Client: The target is the Variovorax protein required for attachment to host cells, possibly just one domain of it, and the binder is a 71-residue minibinder.

Target sequence: MKSQWIVVANASLARIFRQARHGGLEPVEALTHAQSRMHPSELAENDQGGGERDHHDDRFEARNDIRRKEHVRFARALADRLDKGLAAHEFDSLTILAAKPFLGELRQQLSEAVSARIGVALNNDFTALTAADLAQRLQALHATGGVEMHGAS

Starting design: SIDYIVRERLIKDPDGKPRILITIDFSNGEILETNYKDFAELLKKYKGKLDKKGIELAKRLLEEAKKVLNQ

A model of the two together, with the target as the first chain:
Amino acid sequence: MKSQWIVVANASLARIFRQARHGGLEPVEALTHAQSRMHPSELAENDQGGGERDHHDDRFEARNDIRRKEHVRFARALADRLDKGLAAHEFDSLTILAAKPFLGELRQQLSEAVSARIGVALNNDFTALTAADLAQRLQALHATGGVEMHGAS
Amino acid sequence: SIDYIVRERLIKDPDGKPRILITIDFSNGEILETNYKDFAELLKKYKGKLDKKGIELAKRLLEEAKKVLNQ
């Protein structure tokens, strides 16, 4: 496995890097879903919240449904990009650092082929780090054998 | 308003020089692509399809891409 991509993501922002030979990270693509940052109440005004799954909690979950639908669409867009990168032979292995619950959603959207290339997947939101800071964090991650790192708000 | 995702892609032309491509993927399947040099024309053409938050985001991503590309 020679070429590695590093993905850092949350529900509204994803950054994809290629690990360079000199140890730095070179940007490949960034994806942003500005609308997933809207207040849930603004989104929920137009959604009568459909998921009736035997629970009287459905009204409270209508607002979560809107945010979940936005997160699902964003996760699918990221997964589609990773599929294209794999088909174009742009990477052999993949590291994913994404905040839960988005990490879970992303993993559900990934193809089996892309999922097979994941070496490390951790619950971290590193989207605000510079490429240099991210590279340093990845070195620490390799030294500790993949111990989960905190990406404080 | 229609949902969209803004993409900022680092690509290389055939002579190896880096370029930044801005793509806006609308949920109806429409895709709008431009390089950063044509960004102003993009905004004029699609002003009605992007809300103010989307326009400001696209401008910020373009400026961030310039900084990354030039470092």

How does this design sit on the target?

Consultant: All structures and outcomes here are computed, with binding judged from predicted interfaces rather than measured. The binder's first strand runs alongside a target strand, with binder Val6, Glu8 and Leu10 forming backbone hydrogen bonds to target Thr32, Ala30 and Val28. Binder Ile5 rests against target His33, Arg73 and Phe74. Salt bridges join binder Asp3 to target Arg73, and binder Arg7 to target Glu29.

Client: With that as the current lead, what do the binder substitutions D3I/R7N/R60M do?

Consultant: This variant scores far below the start, and its placement on the target is uncertain. Met60 removes a positive charge near target Arg37, but Ile3 and Asn7 cannot form the salt bridges to target Arg73 and Glu29. Those losses may outweigh any relief from repulsion.

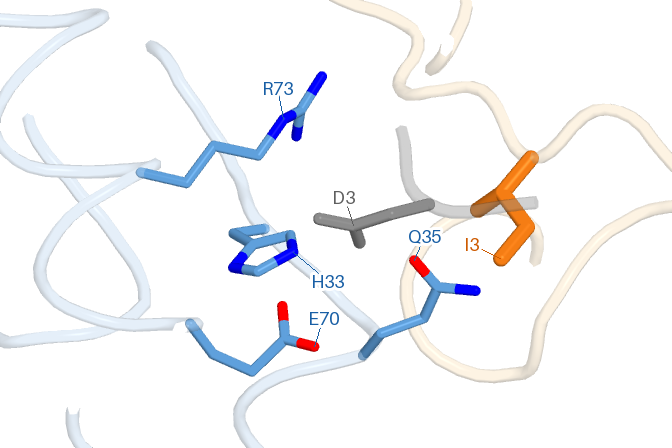
D3I is laid onto the earlier pose, with the old side chain gray, the new one orange, and target His33, Gln35, Glu70 and Arg73 blue. In every panel, a dashed line is a polar contact in that particular model; some don't hold up in repeat predictions, and the text doesn't count them.

Client: What about Y4H/R7S/D25Y?

Consultant: It is predicted to diminish binding greatly, and no reliable pose emerges. Serine lacks the charge and reach that binder Arg7 brings to target Glu29 and Leu31. Binder Tyr4, against target Gln35, and Asp25, at the fringe of the interface, also change, so the blame may be shared.

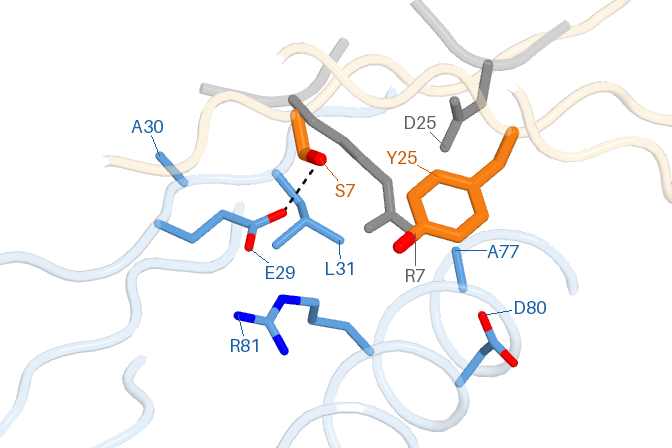
R7S and D25Y are shown with target Glu29, Leu31, Ala77, Asp80 and Arg81.

Client: How does I5S/R9K/L57D/V68I fare?

Consultant: It scores far below the current lead, with no dependable docking. Small, polar serine would probably leave the patch around target His33 and Phe74 poorly covered. The contacts of binder Arg9 with target Glu29 and binder Leu57 with target Thr32 could suffer too.

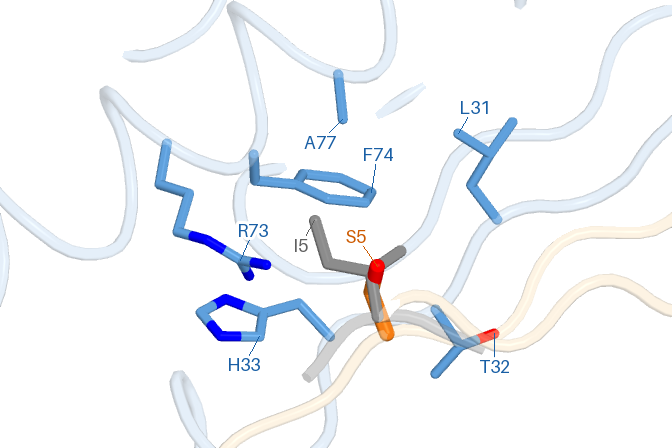
I5S is overlaid on the earlier pose beside target His33, Arg73 and Phe74.

Client: And L10Y?

Consultant: This substitution is predicted to boost binding, and the variant becomes the current lead. Like leucine, binder Tyr10 lies against target Pro27 and pairs with the backbone of target Val28, but it also packs against that valine. The broader aromatic side chain seems to cover this end of the strand better.

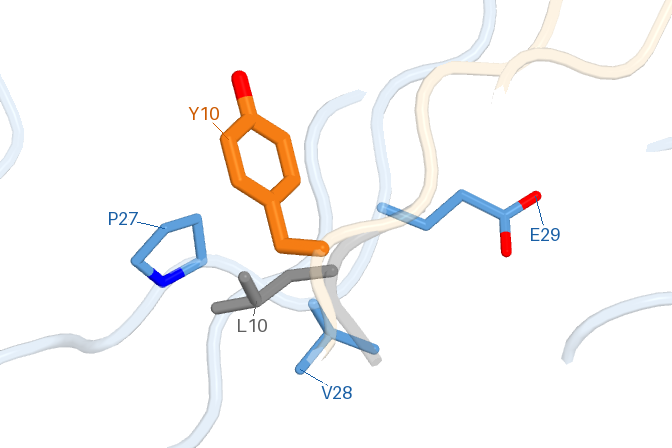
L10Y appears beside target Pro27, Val28 and Glu29.

Client: What happens with Y4T/R7Q/R9K/K53E?

Consultant: The variant scores far below the current lead and cannot be placed with confidence. Neutral Gln7 cannot replace the salt bridge to target Glu29, and binder Arg9, which touches the same glutamate, changes with it. That is a plausible cause, though losing binder Tyr4 beside target Gln35 may contribute.

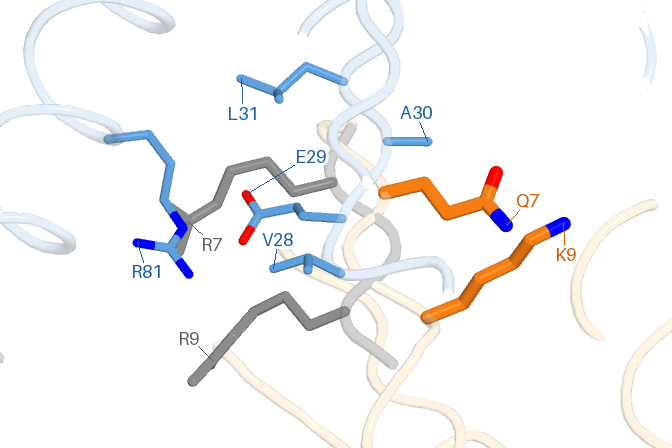
R7Q and R9K are laid onto the earlier pose near target Glu29, Leu31 and Arg81.

Client: What does V6I/Y36A/K53E/L57E do?

Consultant: It scores above the current lead and replaces it, in a shifted pose. On the binder's second helix, Leu57 only grazes target Ala34, whereas Glu57 packs there, hydrogen-bonds to target Thr32 and forms a salt bridge with target Arg37. Binder Glu53 gains contact with target Ala34 and Gln35. Binder Ile6 keeps the strand pairing, and position 36 stays off the interface. Matching the target arginine with an acid probably helps, but no substitution is isolated.

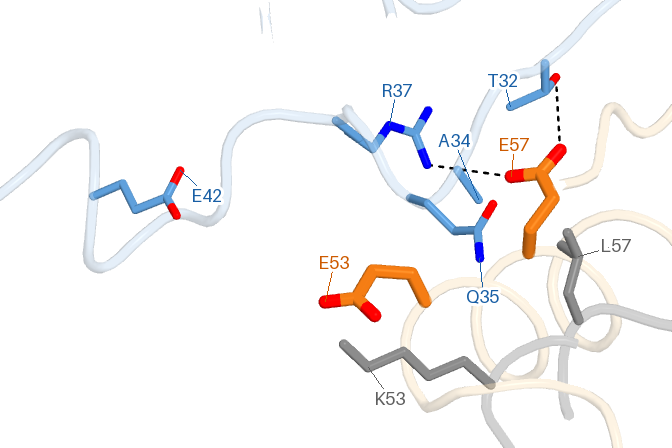
L57E and K53E are shown with target Thr32, Ala34, Gln35, Arg37 and Glu42.

Client: How about I6V/E8A/A36L?

Consultant: This combination is predicted to diminish binding. Binder positions 6 and 8 keep their backbone bonds, and Leu36 makes no lasting target contact. The pose moves, however: binder Tyr4 trades its hydrogen bond to target Gln35 for one to target Ala34, and binder Asp51 loses its bond to that glutamine. The contacts do not reveal which substitution is responsible.

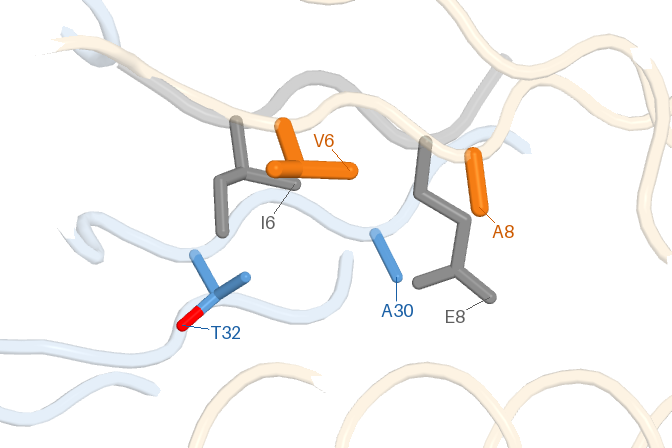
I6V and E8A appear with target Ala30 and Thr32, the old binder laid onto the new pose.

Client: And E8A/A58G?

Consultant: It scores above the current lead, so both substitutions carry forward. Binder Ala8 retains the backbone bond to target Ala30, which suggests the glutamate side chain is dispensable. Binder position 58 stays clear of the target. Elsewhere, binder Val68 reaches target Pro27, while binder Ile2 and Tyr4 lose hydrogen bonds to target Gln35. This exchange does not clearly explain the gain.

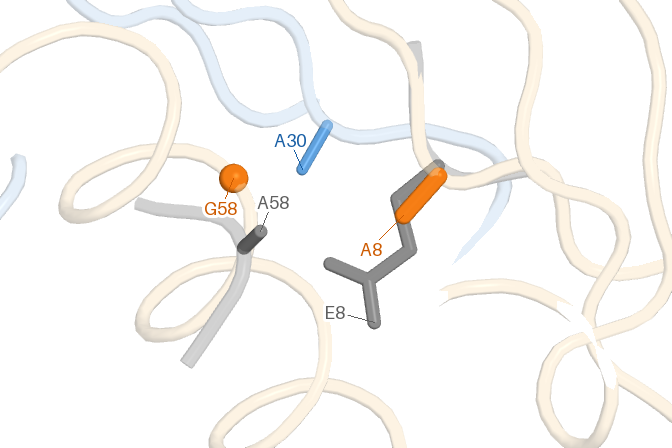
E8A and A58G are drawn with target Ala30.

Client: What is the effect of I11G?

Consultant: The variant scores below the current lead. Neither residue touches the target consistently, so contacts offer no explanation. Glycine is flexible and a poor strand former, and it may loosen the binder's strand just beyond Tyr10.

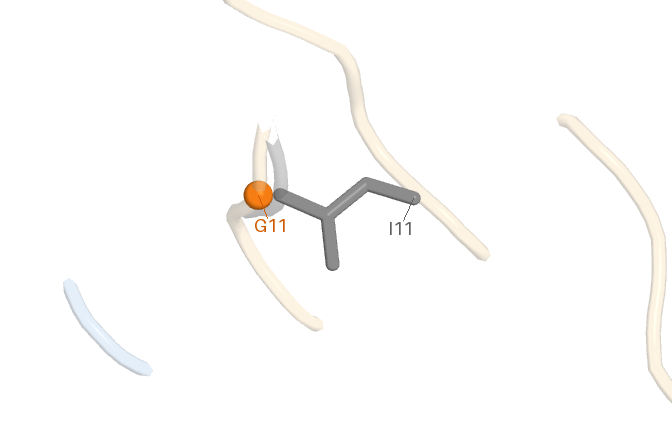
I11G is shown with no target residue near enough to draw.

Client: Where does Y4R/R7H/A8L/V68D land?

Consultant: It scores far below the current lead, without a trustworthy pose. Binder His7, shorter than arginine and mostly neutral, is a poor partner for target Glu29. Binder Asp68 also puts a charge where valine meets the nonpolar ring of target Pro27. Either could hurt, as could the other changes.

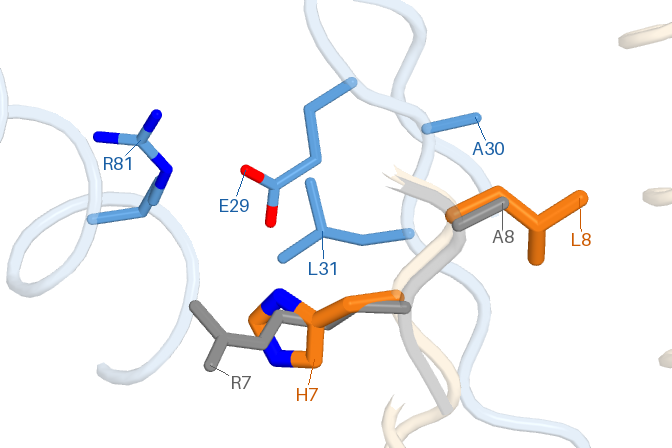
R7H and A8L appear with target Glu29, Ala30, Leu31 and Arg81.

Client: What about I5T/Y10T/D51N/E53P?

Consultant: These are predicted to diminish binding sharply, leaving the pose unresolved. The threonines offer less nonpolar surface than binder Ile5 gives target Leu31, His33 and Phe74, or binder Tyr10 gives target Pro27 and Val28. Binder Asn51 may also alter the hydrogen bond to target Gln35, and Pro53 could disturb the binder's helix.

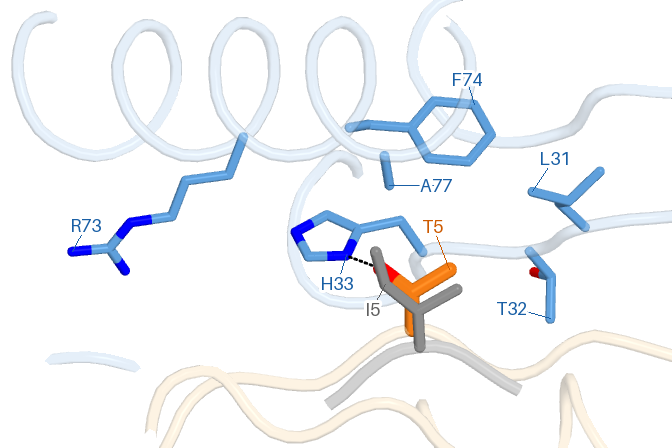
I5T is shown among target Leu31, His33, Arg73 and Phe74.

Client: How does I6Y/R7K compare?

Consultant: It scores far below the current lead. Binder Lys7 still touches target Leu31 but loses the salt bridge to target Glu29, and binder Ile5 slips off that leucine. Binder Tyr6 preserves the backbone bond to target Thr32. Arginine's longer reach and forked tip may matter beyond its charge, although the bulky tyrosine cannot be excluded as a cause.

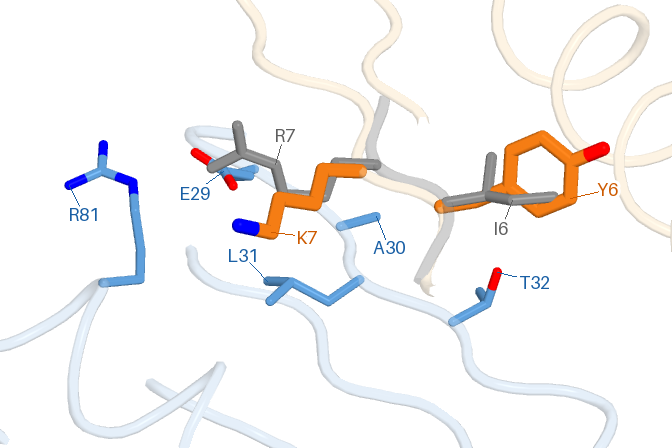
R7K and I6Y are drawn with target Glu29, Leu31, Thr32 and Arg81.

Client: And I20V/K44R?

Consultant: This variant scores about level with the current lead, which stays in place. Both positions lie off the interface and keep their chemical character. Some packing rearranges, with binder Glu57 moving from target Ala34 to Thr32, to no evident net effect.

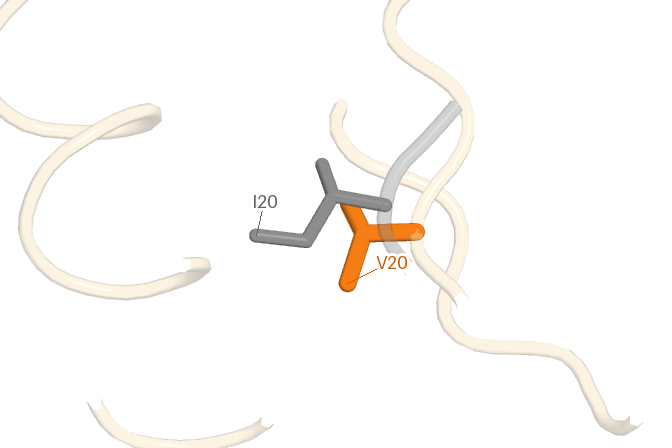
I20V is shown without any target residue in drawing range.

Client: What comes of Y10P/E53K?

Consultant: The pair is predicted to diminish binding greatly. Binder Pro10 still meets target Pro27, but both the packing and the backbone bond with target Val28 disappear. Proline has no amide hydrogen to donate, so it probably breaks the strand pairing here. A new salt bridge from binder Lys53 to target Glu42 does not rescue the variant.

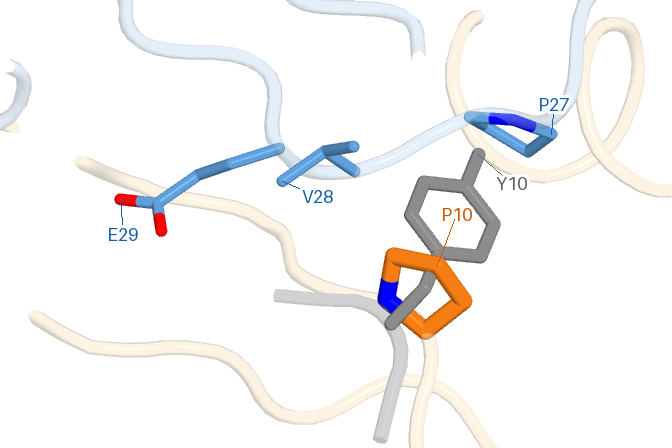
Y10P appears next to target Pro27, Val28 and Glu29.

Client: What about I22F/G48D/D51S?

Consultant: It scores far above the current lead and takes over. Binder Ser51 gives up aspartate's hydrogen bond to target Gln35 and only brushes target Ala34, while binder positions 22 and 48 remain off the interface. Binder Tyr4 gains packing with target Gln35, as do binder Ile6 and Glu57 with target Thr32, but other packing is lost. These contacts hardly explain so large a gain. Better support within the binder's own fold is one possibility.

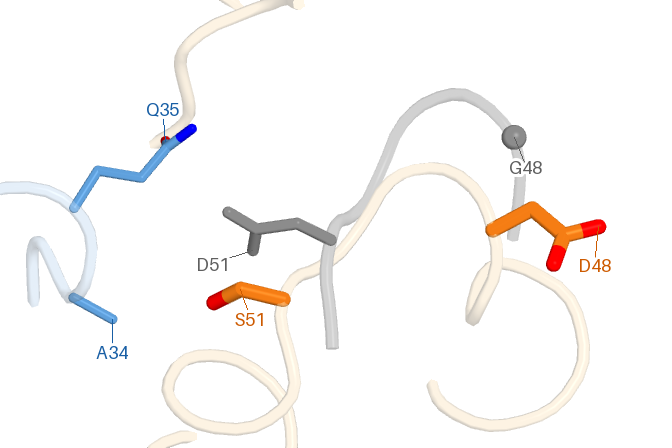
D51S and G48D are shown with target Ala34 and Gln35.

Client: How does R7Y/R9L/K12R do?

Consultant: It is predicted to diminish binding severely, and no convincing complex forms. Binder Arg7 and Arg9 both contact target Glu29, and their replacements are uncharged, which probably leaves that acid poorly matched. Binder Arg12 keeps the existing charge near target Glu26.

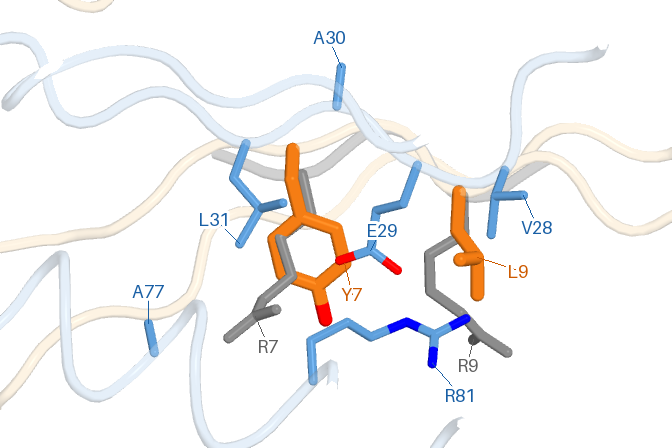
R7Y and R9L are overlaid on the earlier pose with target Glu29, Leu31 and Arg81.

Client: And D3S/R7Q/Y10V?

Consultant: That variant scores far below the current lead, with its position on the target in doubt. It removes the charges that pair with target Arg73 and Glu29, along with the ring covering target Pro27 and Val28. The binder's strand probably loses support at both ends and in the middle.

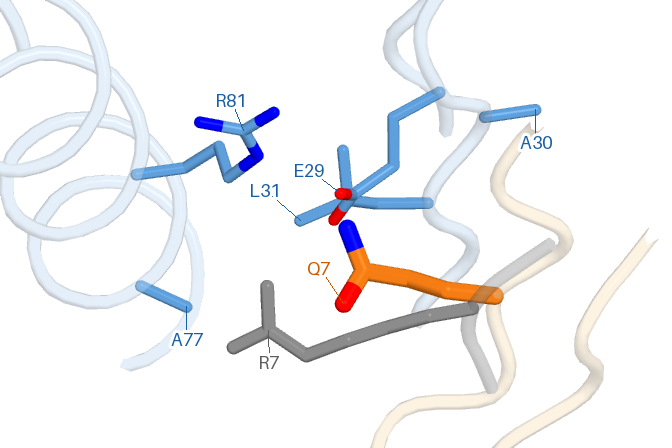
R7Q is laid onto the earlier pose near target Glu29, Leu31 and Arg81.

Client: Which design is best overall?

Consultant: The one carrying V6I/E8A/L10Y/I22F/Y36A/G48D/D51S/K53E/L57E/A58G. It scores far above the start, and its interface is predicted with confidence.

Final design: SIDYIIRARYIKDPDGKPRILFTIDFSNGEILETNAKDFAELLKKYKDKLSKEGIEEGKRLLEEAKKVLNQ

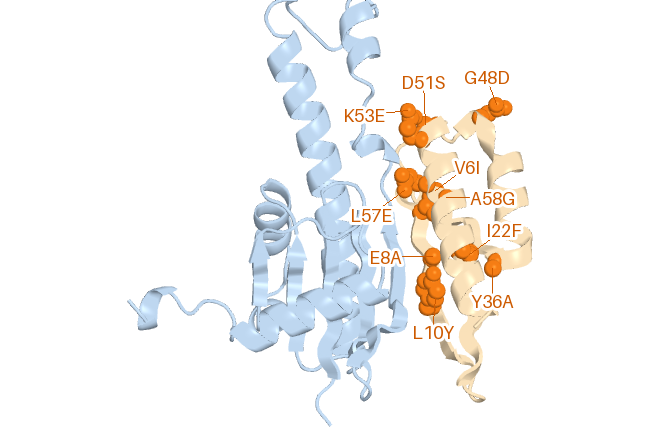
The whole final complex shows the target in pale blue and the binder in pale orange, with side chains that differ from the start as orange spheres.

Client: So what does this target want from a binder?

Consultant: The predictions favor a strand whose positions 6, 8 and 10 pair with the backbone of target Thr32, Ala30 and Val28. Isoleucine serves at binder position 6, and alanine suffices at 8. Tyrosine at 10, over target Pro27 and Val28, is the only gain traced to a single substitution.

They also favor keeping binder Asp3 for target His33 and Arg73, nonpolar Ile5 for target His33 and Phe74, and the binder's Arg7 and Arg9 beside target Glu29. Every variant replacing binder Arg7 scores far below its lead, even with lysine, though none changes it alone. From the binder's second helix, the final model pairs Glu57 and Glu64 with target Arg37 and Arg15, and sets nonpolar Leu61 and Val68 against target Thr32 and Pro27.

The predictions argue against proline at binder position 10, glycine at 11, small polar residues at 5, and giving up the salt bridges at 3 and 7. They favor keeping I22F/G48D/D51S together, even though those residues make almost no contact with the target.